The target is N-acetylmuramic acid 6-phosphate etherase from *Escherichia coli*, in a sequence that may be just one domain of it.

Target sequence: MWSPTNEKLHVRQVNIVKNATGCNAEQAEAALIACERNCKTAIVMVLKNLDAAEAKKRLDQHGGFIRQVLDKE

Starting binder, a nanobody (both chains are numbered sequentially from their first residue, not by an antibody scheme): QVKLEESGGGSVQTGGSLRLTCAASGRTSGIEAMGWFRQAPGKEREFVSGINTISGRTGYADSVKGRFTISRDNAKNTVDLQMNSLKPEDTAIYYCAAERIEEIGYGDEIITYWGQGTQVTVSS

Everything below is computed, not measured: the structures are models, and the effect of each mutation was judged by comparing how favorable the interface looked in the predicted complexes.

Trial 1 tested E109P, in CDR3, the third of the binder's variable loops. With E109P made, binding of this binder to the target would probably be improved over the running best, which at this point was the starting design. E109 had made no steady contact with the target, whereas P109 lay against the target's N19 and A20. The neighborhood shifted too: the binder's D108 exchanged a salt bridge with the target's R12 for one with R67, and the binder's E103 and I110 gained contacts with I16 and R67. A likely reason is that a nonpolar proline suited the surface around A20 better than a charged glutamate did. E109P was carried forward.

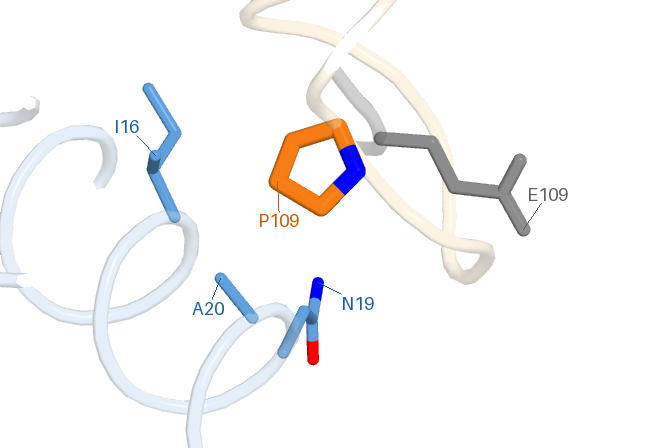
Close-up of E109P, with the old side chain in gray, the new one in orange, and the target's I16, N19 and A20 in blue. The close-ups each come from a single predicted structure, whose polar contacts are dashed; a bond that most other predictions lack is treated as absent in the text.

Trial 2 tested E32D+R100G, the first in CDR1 and the second in CDR3. Introducing the pair was predicted to raise binding to the target. E32 had rested against the target's K40 without forming a salt bridge; D32 kept that contact and added the salt bridge. Position 100 had no steady contact with the target either before or after. Elsewhere, the binder's E103 gave up a salt bridge with R12 and gained a hydrogen bond to N15, while the backbone of G105 formed a hydrogen bond to N19. The new charge pairing at K40 may have helped, but the two mutations were made together, so neither can be given the credit. Both were carried forward.

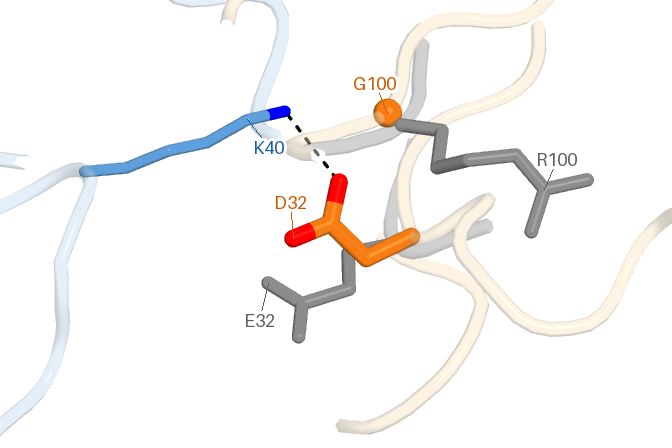
Close-up of E32D and R100G, with the target's K40.

Trial 3 tested A33G+G35E+E102N, two mutations in CDR1 and one in CDR3. The variant came out as a binder likely much looser than the running best. A33 had sat against the target's G64 and F65, G35 had only a marginal contact with F65, and E102 was just within reach of R12. The model could not place the mutated binder reliably, so the new contacts cannot be read. One plausible contributor was the loss of alanine's small nonpolar side chain beside F65, though the trial could not separate the three mutations. The running best stayed as it was.

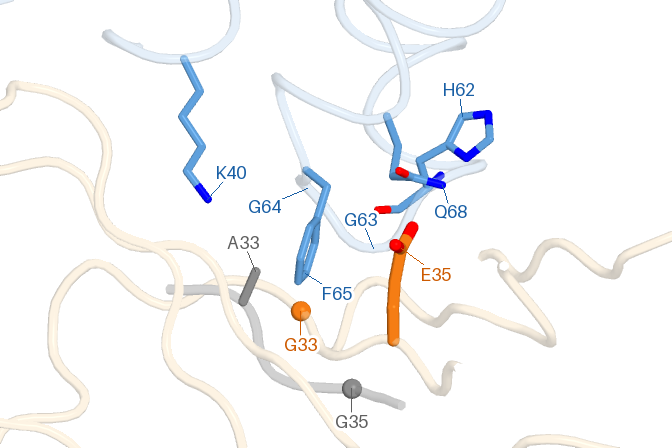
Close-up of A33G and G35E, with the target's K40, H62, G63, G64, F65 and Q68.

Trial 4 tested G30S+I104V+G107L, the first in CDR1 and the other two in CDR3. The combination was expected to improve binding. The contacts do not show why. Positions 30 and 104 had no steady contact with the target before or after, and position 107 stayed at the edge of reach of the target's N19 even with the larger leucine in place. Any benefit may have been indirect, and it cannot be assigned to one of the three. All three were carried forward.

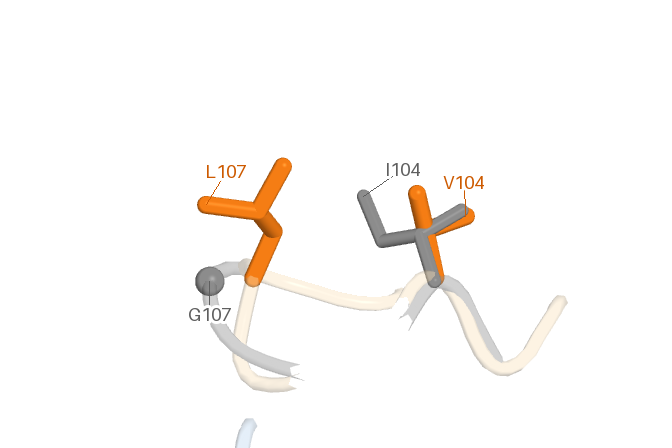
Close-up of G107L and I104V, with no target residue close enough to be drawn.

Trial 5 tested A33N, in CDR1. If A33N were made, binding of this binder to the target would probably be badly compromised. N33 kept the contact with the target's G64 and F65, and its side chain even gained a hydrogen bond to the backbone of G63. The binder's F47 also picked up contacts with G63 and F65. Against that, the backbone-to-backbone hydrogen bond between the binder's N52 and G63 was lost. That one loss hardly accounts for so large a drop; perhaps a larger, polar side chain was a poor fit beside F65. The mutation was dropped.

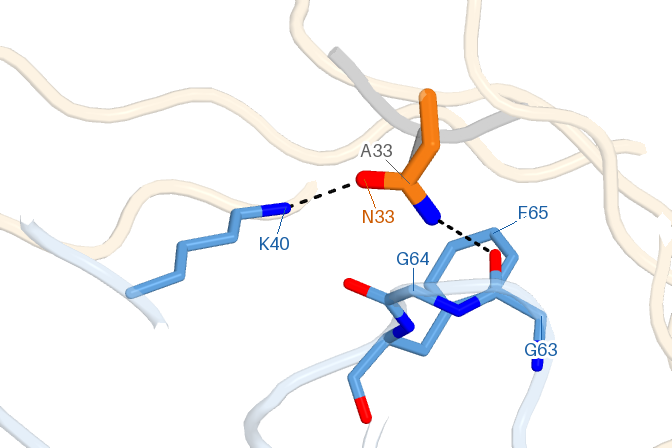
Close-up of A33N, with the target's K40, G63, G64 and F65.

Trial 6 tested D108E+I110S, both in CDR3. Introducing the pair was predicted to lower binding to the target. E108 kept the salt bridge that D108 had made with the target's R67. I110 had rested against I66 and R67 while its backbone made a hydrogen bond to R67; S110 kept the backbone bond and added another hydrogen bond to R67, but lost the contact with I66. The binder's E103 also lost its contacts with R12 and N15, including the hydrogen bond to N15. Replacing a greasy side chain with a small polar one probably cost something at I66, though the two mutations were not tested apart. The running best was kept.

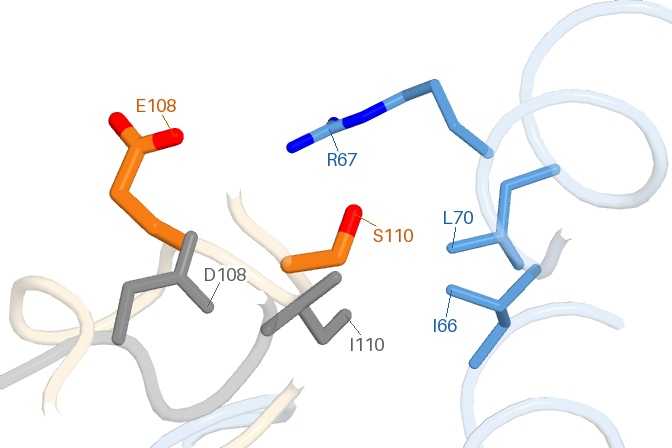
Close-up of I110S and D108E, with the target's I66, R67 and L70.

Trial 7 tested Y106S, in CDR3. The variant came out as a binder likely on par with the running best. Y106 had only grazed the target's N19, and S106 did the same. Since the tyrosine ring made so little contact, removing it probably left little to lose. With no predicted gain, Y106 was retained.

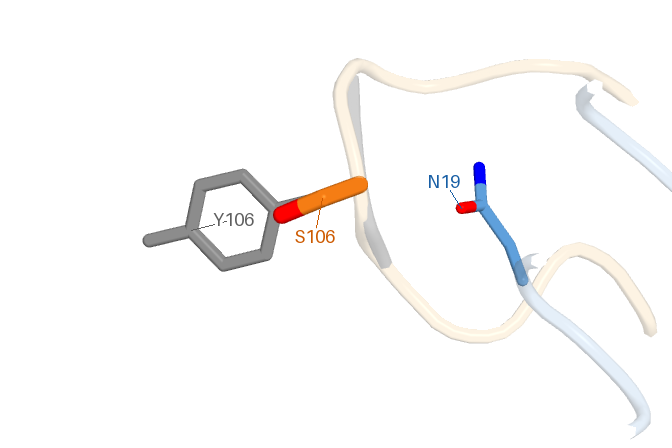
Close-up of Y106S, with the target's N19.

Trial 8 tested G50A+R57L, both in CDR2. The pair was expected to weaken binding. G50 had lain at the fringe of the target's H62, G63 and F65, and A50 made firmer contact with G63 and F65. R57 had formed a salt bridge with D60, despite sitting near the like-charged K56; L57 still rested against D60 but could not pair with its charge. The lost salt bridge is a reasonable suspect, although G50A may have contributed. Neither mutation was adopted.

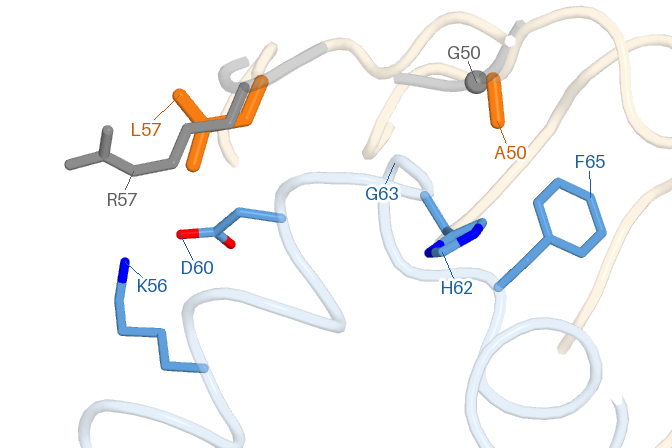
Close-up of R57L and G50A, with the target's K56, D60, H62, G63 and F65.

Trial 9 tested G50Q+R57E+P109I, two mutations in CDR2 and one in CDR3. If all three were made, binding of this binder to the target would probably be severely compromised. Q50 rested against the target's G63, but E57 had no steady contact where R57 had paired with D60, and I109 had none where P109 had lain against I16, N19 and A20. The binder's D32 and A33 also lost contacts, with K40 and G64 respectively. Putting a negative charge where a positive one had faced D60 was probably unfavorable, but the share of each mutation is unknown. The running best did not change.

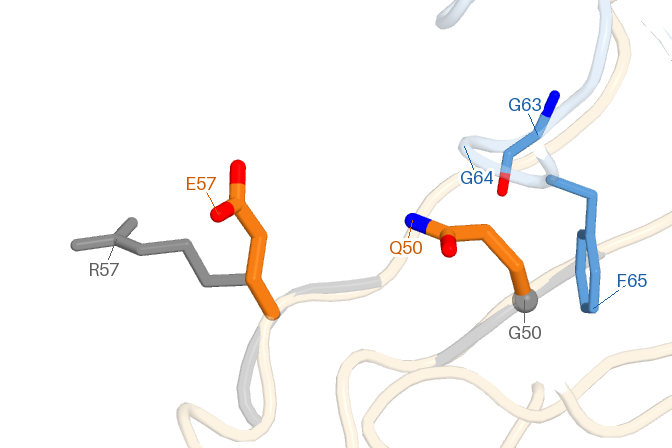
Close-up of R57E and G50Q, with the old binder laid onto the new pose and the target's G63, G64 and F65 drawn.

Trial 10 tested D32Y, in CDR1. Introducing D32Y was predicted to lower binding to the target by a wide margin. D32 had held a salt bridge with the target's K40; Y32 lay against K40 and I66 but had no charge to offer. The binder's E99 lost its own salt bridge with K40 as well, and E103 traded its hydrogen bond to N15 for a salt bridge with R12. The likeliest reason is the loss of negative charge facing the lysine, which the aromatic contact did not make up for. D32 stayed.

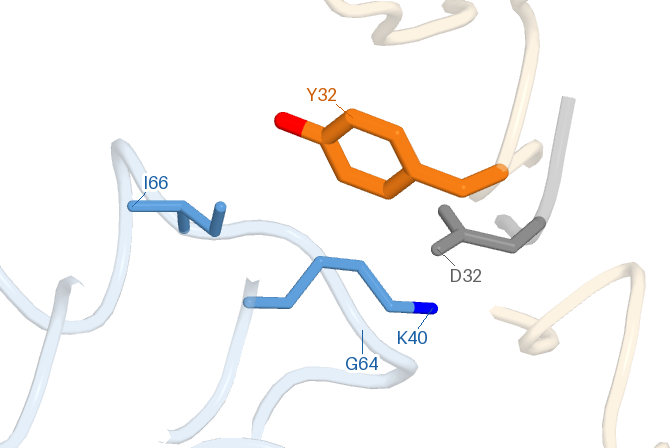
Close-up of D32Y, with the target's K40, G64 and I66.

Trial 11 tested G50S+E99Y+Y106H, the first in CDR2 and the others in CDR3. The variant came out as a binder likely far looser than the running best. E99 had been busy: it formed a salt bridge with the target's K40, rested against F65 and I66, and used its side chain to hydrogen-bond to the backbone of I66 and R67. G50 and Y106 had made only slight contacts. The mutated complex was not modelled reliably enough to read its contacts. Losing the glutamate's charge near K40 is a plausible cause, but the trial did not isolate it. None of the three was kept.

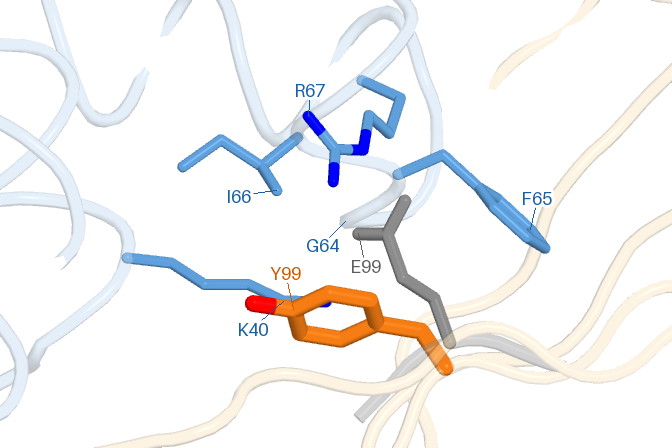
Close-up of E99Y, with the variant laid onto the earlier design's pose and the target's K40, G64, F65, I66 and R67 drawn.

Trial 12 tested N52Q+I101M+T112S, the first in CDR2 and the others in CDR3. The combination was expected to leave binding about as it was. Q52 lost the backbone-to-backbone hydrogen bond that N52 had shared with the target's G63, but gained a hydrogen bond to D60 and contacts with G63 and G64. M101 kept I101's contact with K40 and lost the one with I16, while position 112 stayed at the margin of R67. The changes were mostly between similar side chains, which may be why the net effect was small. The running best was retained.

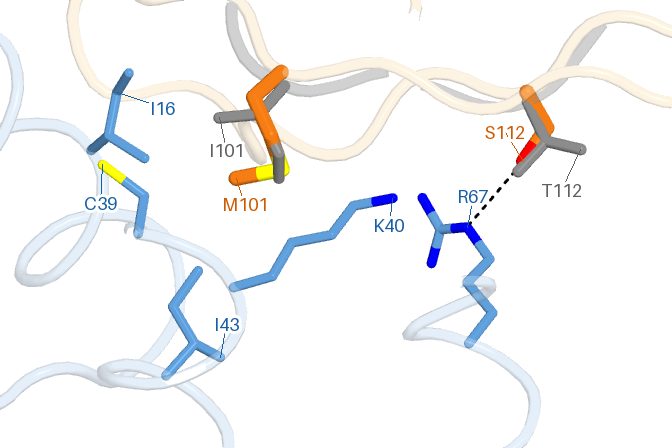
Close-up of I101M and T112S, with the target's I16, C39, K40, I43 and R67.

Trial 13 tested A33G, in CDR1, this time alone. If A33G were made, binding of this binder to the target would probably be heavily compromised. A33 had rested against the target's G64 and F65; G33 made only faint contact with K40, G63 and F65. Removing a single methyl group probably took away useful nonpolar contact. This also showed that A33G by itself was enough to predict a large loss, so the result of trial 3 says little about G35E or E102N. Alanine stayed at position 33.

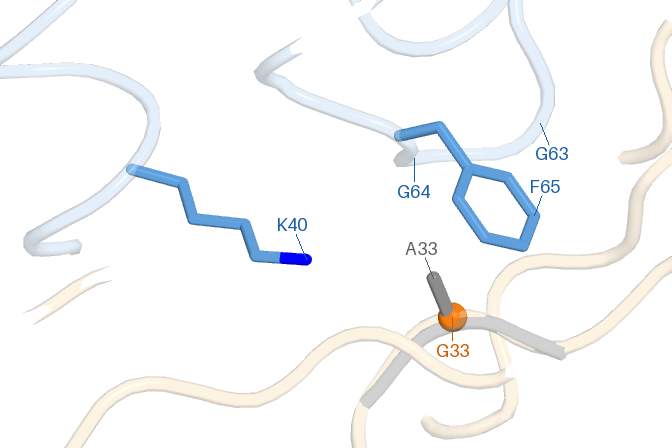
Close-up of A33G, with the target's K40, G63, G64 and F65.

Trial 14 tested N52T, in CDR2. Introducing N52T was predicted to leave binding to the target essentially intact. The backbone-to-backbone hydrogen bond between N52 and the target's G63 was no longer present, but T52 rested against G63 instead. That contact may have offset the lost bond. N52 was kept.

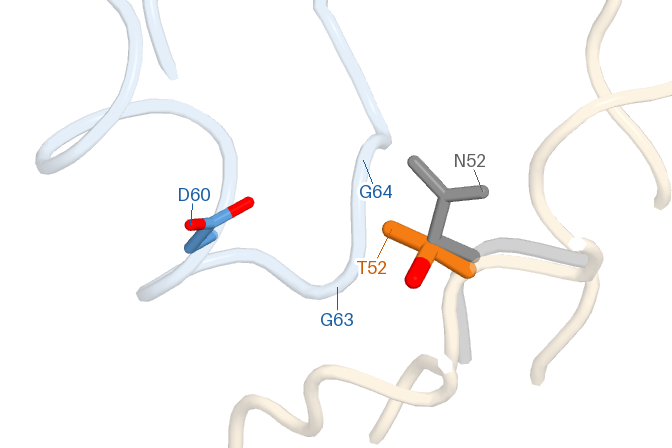
Close-up of N52T, with the target's D60, G63 and G64.

Trial 15 tested I51F+I101E+E103T, the first in CDR2 and the others in CDR3. The variant came out as a binder likely much looser than the running best. Position 51 stayed on the fringe of the target's G63. E101 kept the contacts with I16 and K40 and added both a salt bridge with K40 and a backbone hydrogen bond to R12. T103, however, held only I16, where E103 had also contacted R12 and N15 and hydrogen-bonded to N15. Losing the longer, charged side chain at 103 may have outweighed the gains at 101, but the mutations were not separated. All three were dropped.

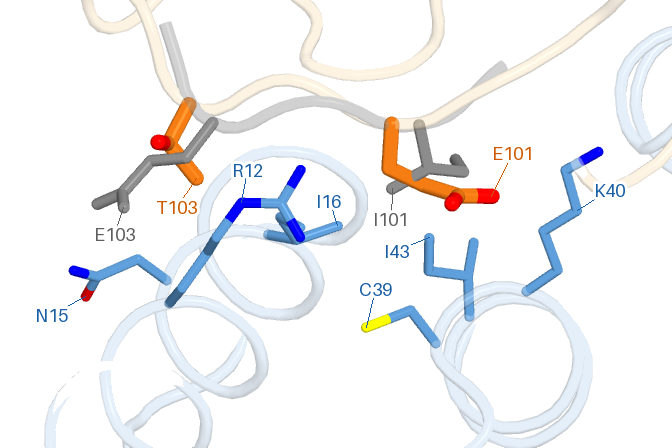
Close-up of I101E and E103T, with the target's R12, N15, I16, C39, K40 and I43.

Trial 16 tested A97W+E103Q+T112W, all in CDR3. The combination was expected to weaken binding greatly. W97 still rested against the target's F65, as A97 had, and W112 gained contact with R67. Q103 kept R12 and I16 but lost N15, including the hydrogen bond. The contacts alone do not explain so large a drop; fitting two bulky tryptophans into the loop may have carried a cost. The running best was unchanged.

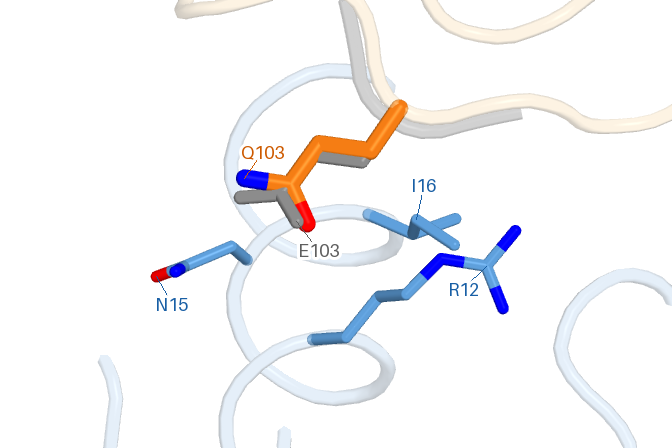
Close-up of E103Q, with the target's R12, N15 and I16.

Trial 17 tested G35M+E103I+P109Y, the first in CDR1 and the others in CDR3. If all three were made, binding of this binder to the target would probably be drastically compromised. G35 had made a marginal contact with the target's F65, E103 had held R12, N15 and I16, and P109 had lain against I16, N19 and A20. No dependable placement was predicted for the variant, so its replacement contacts are unknown. Swapping E103's charge for a nonpolar side chain near R12 may have hurt, but the blame cannot be divided. The mutations were not adopted.

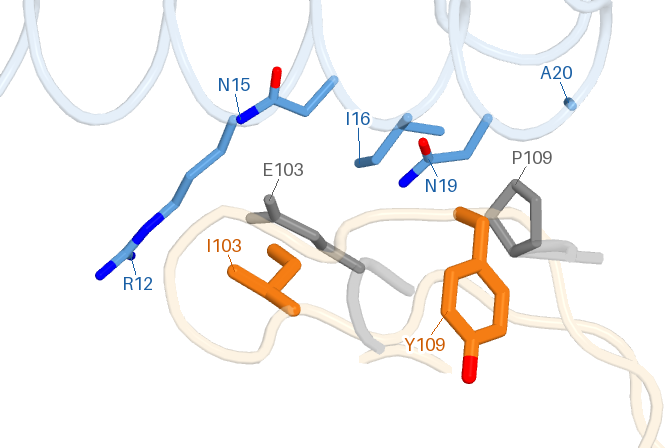
Close-up of E103I and P109Y, with the target's R12, N15, I16, N19 and A20.

The overall best was therefore the design that emerged from trial 4, carrying E109P, E32D+R100G and G30S+I104V+G107L. Its binding was predicted to be much better than that of the starting design.

Final binder sequence: QVKLEESGGGSVQTGGSLRLTCAASGRTSSIDAMGWFRQAPGKEREFVSGINTISGRTGYADSVKGRFTISRDNAKNTVDLQMNSLKPEDTAIYYCAAEGIEEVGYLDPIITYWGQGTQVTVSS

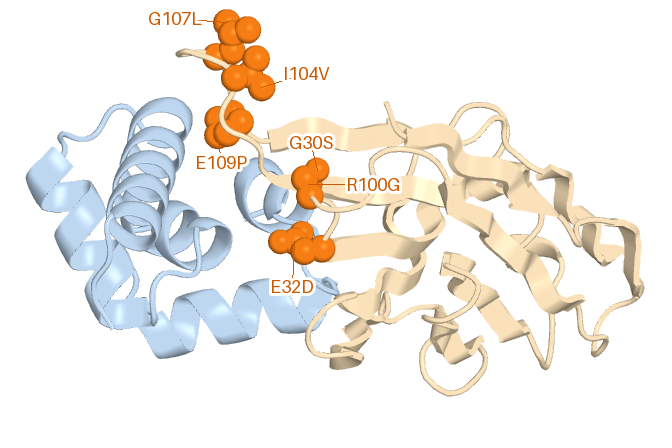
The whole final complex, with the target in pale blue, the binder in pale orange, and the side chains that differ from the start shown as orange spheres.

Taken together, the predictions favor a binder that sets acidic side chains against the target's basic residues and small or nonpolar ones against its greasy patches. At K40, keep an acid at position 32: aspartate was favored, and tyrosine alone was costly. E99 also serves K40, though its replacement was tested only in company. Near R12, N15 and I16, glutamate at 103 looks valuable, since threonine, glutamine and isoleucine all appeared in strongly weakened variants, but always alongside other mutations. An acid at 108 can pair with R67.

Beside G64 and F65, position 33 wants alanine: glycine and asparagine each predicted a large loss on their own. Against N19 and A20, proline at 109 was clearly favored over glutamate; isoleucine and tyrosine fared badly only in combinations. A nonpolar side chain at 110 seems to suit I66, and an arginine at 57 suits D60, again with the doubt that comes from combined mutations.

Some positions are forgiving. Threonine was tolerated at 52, as was serine at 106, so these are poor places to look for large gains. The main things to avoid are losing the acid that faces K40 and changing the size of residue 33. It is also unwise to judge by contacts alone: A33N gained a hydrogen bond and was still predicted to bind far worse.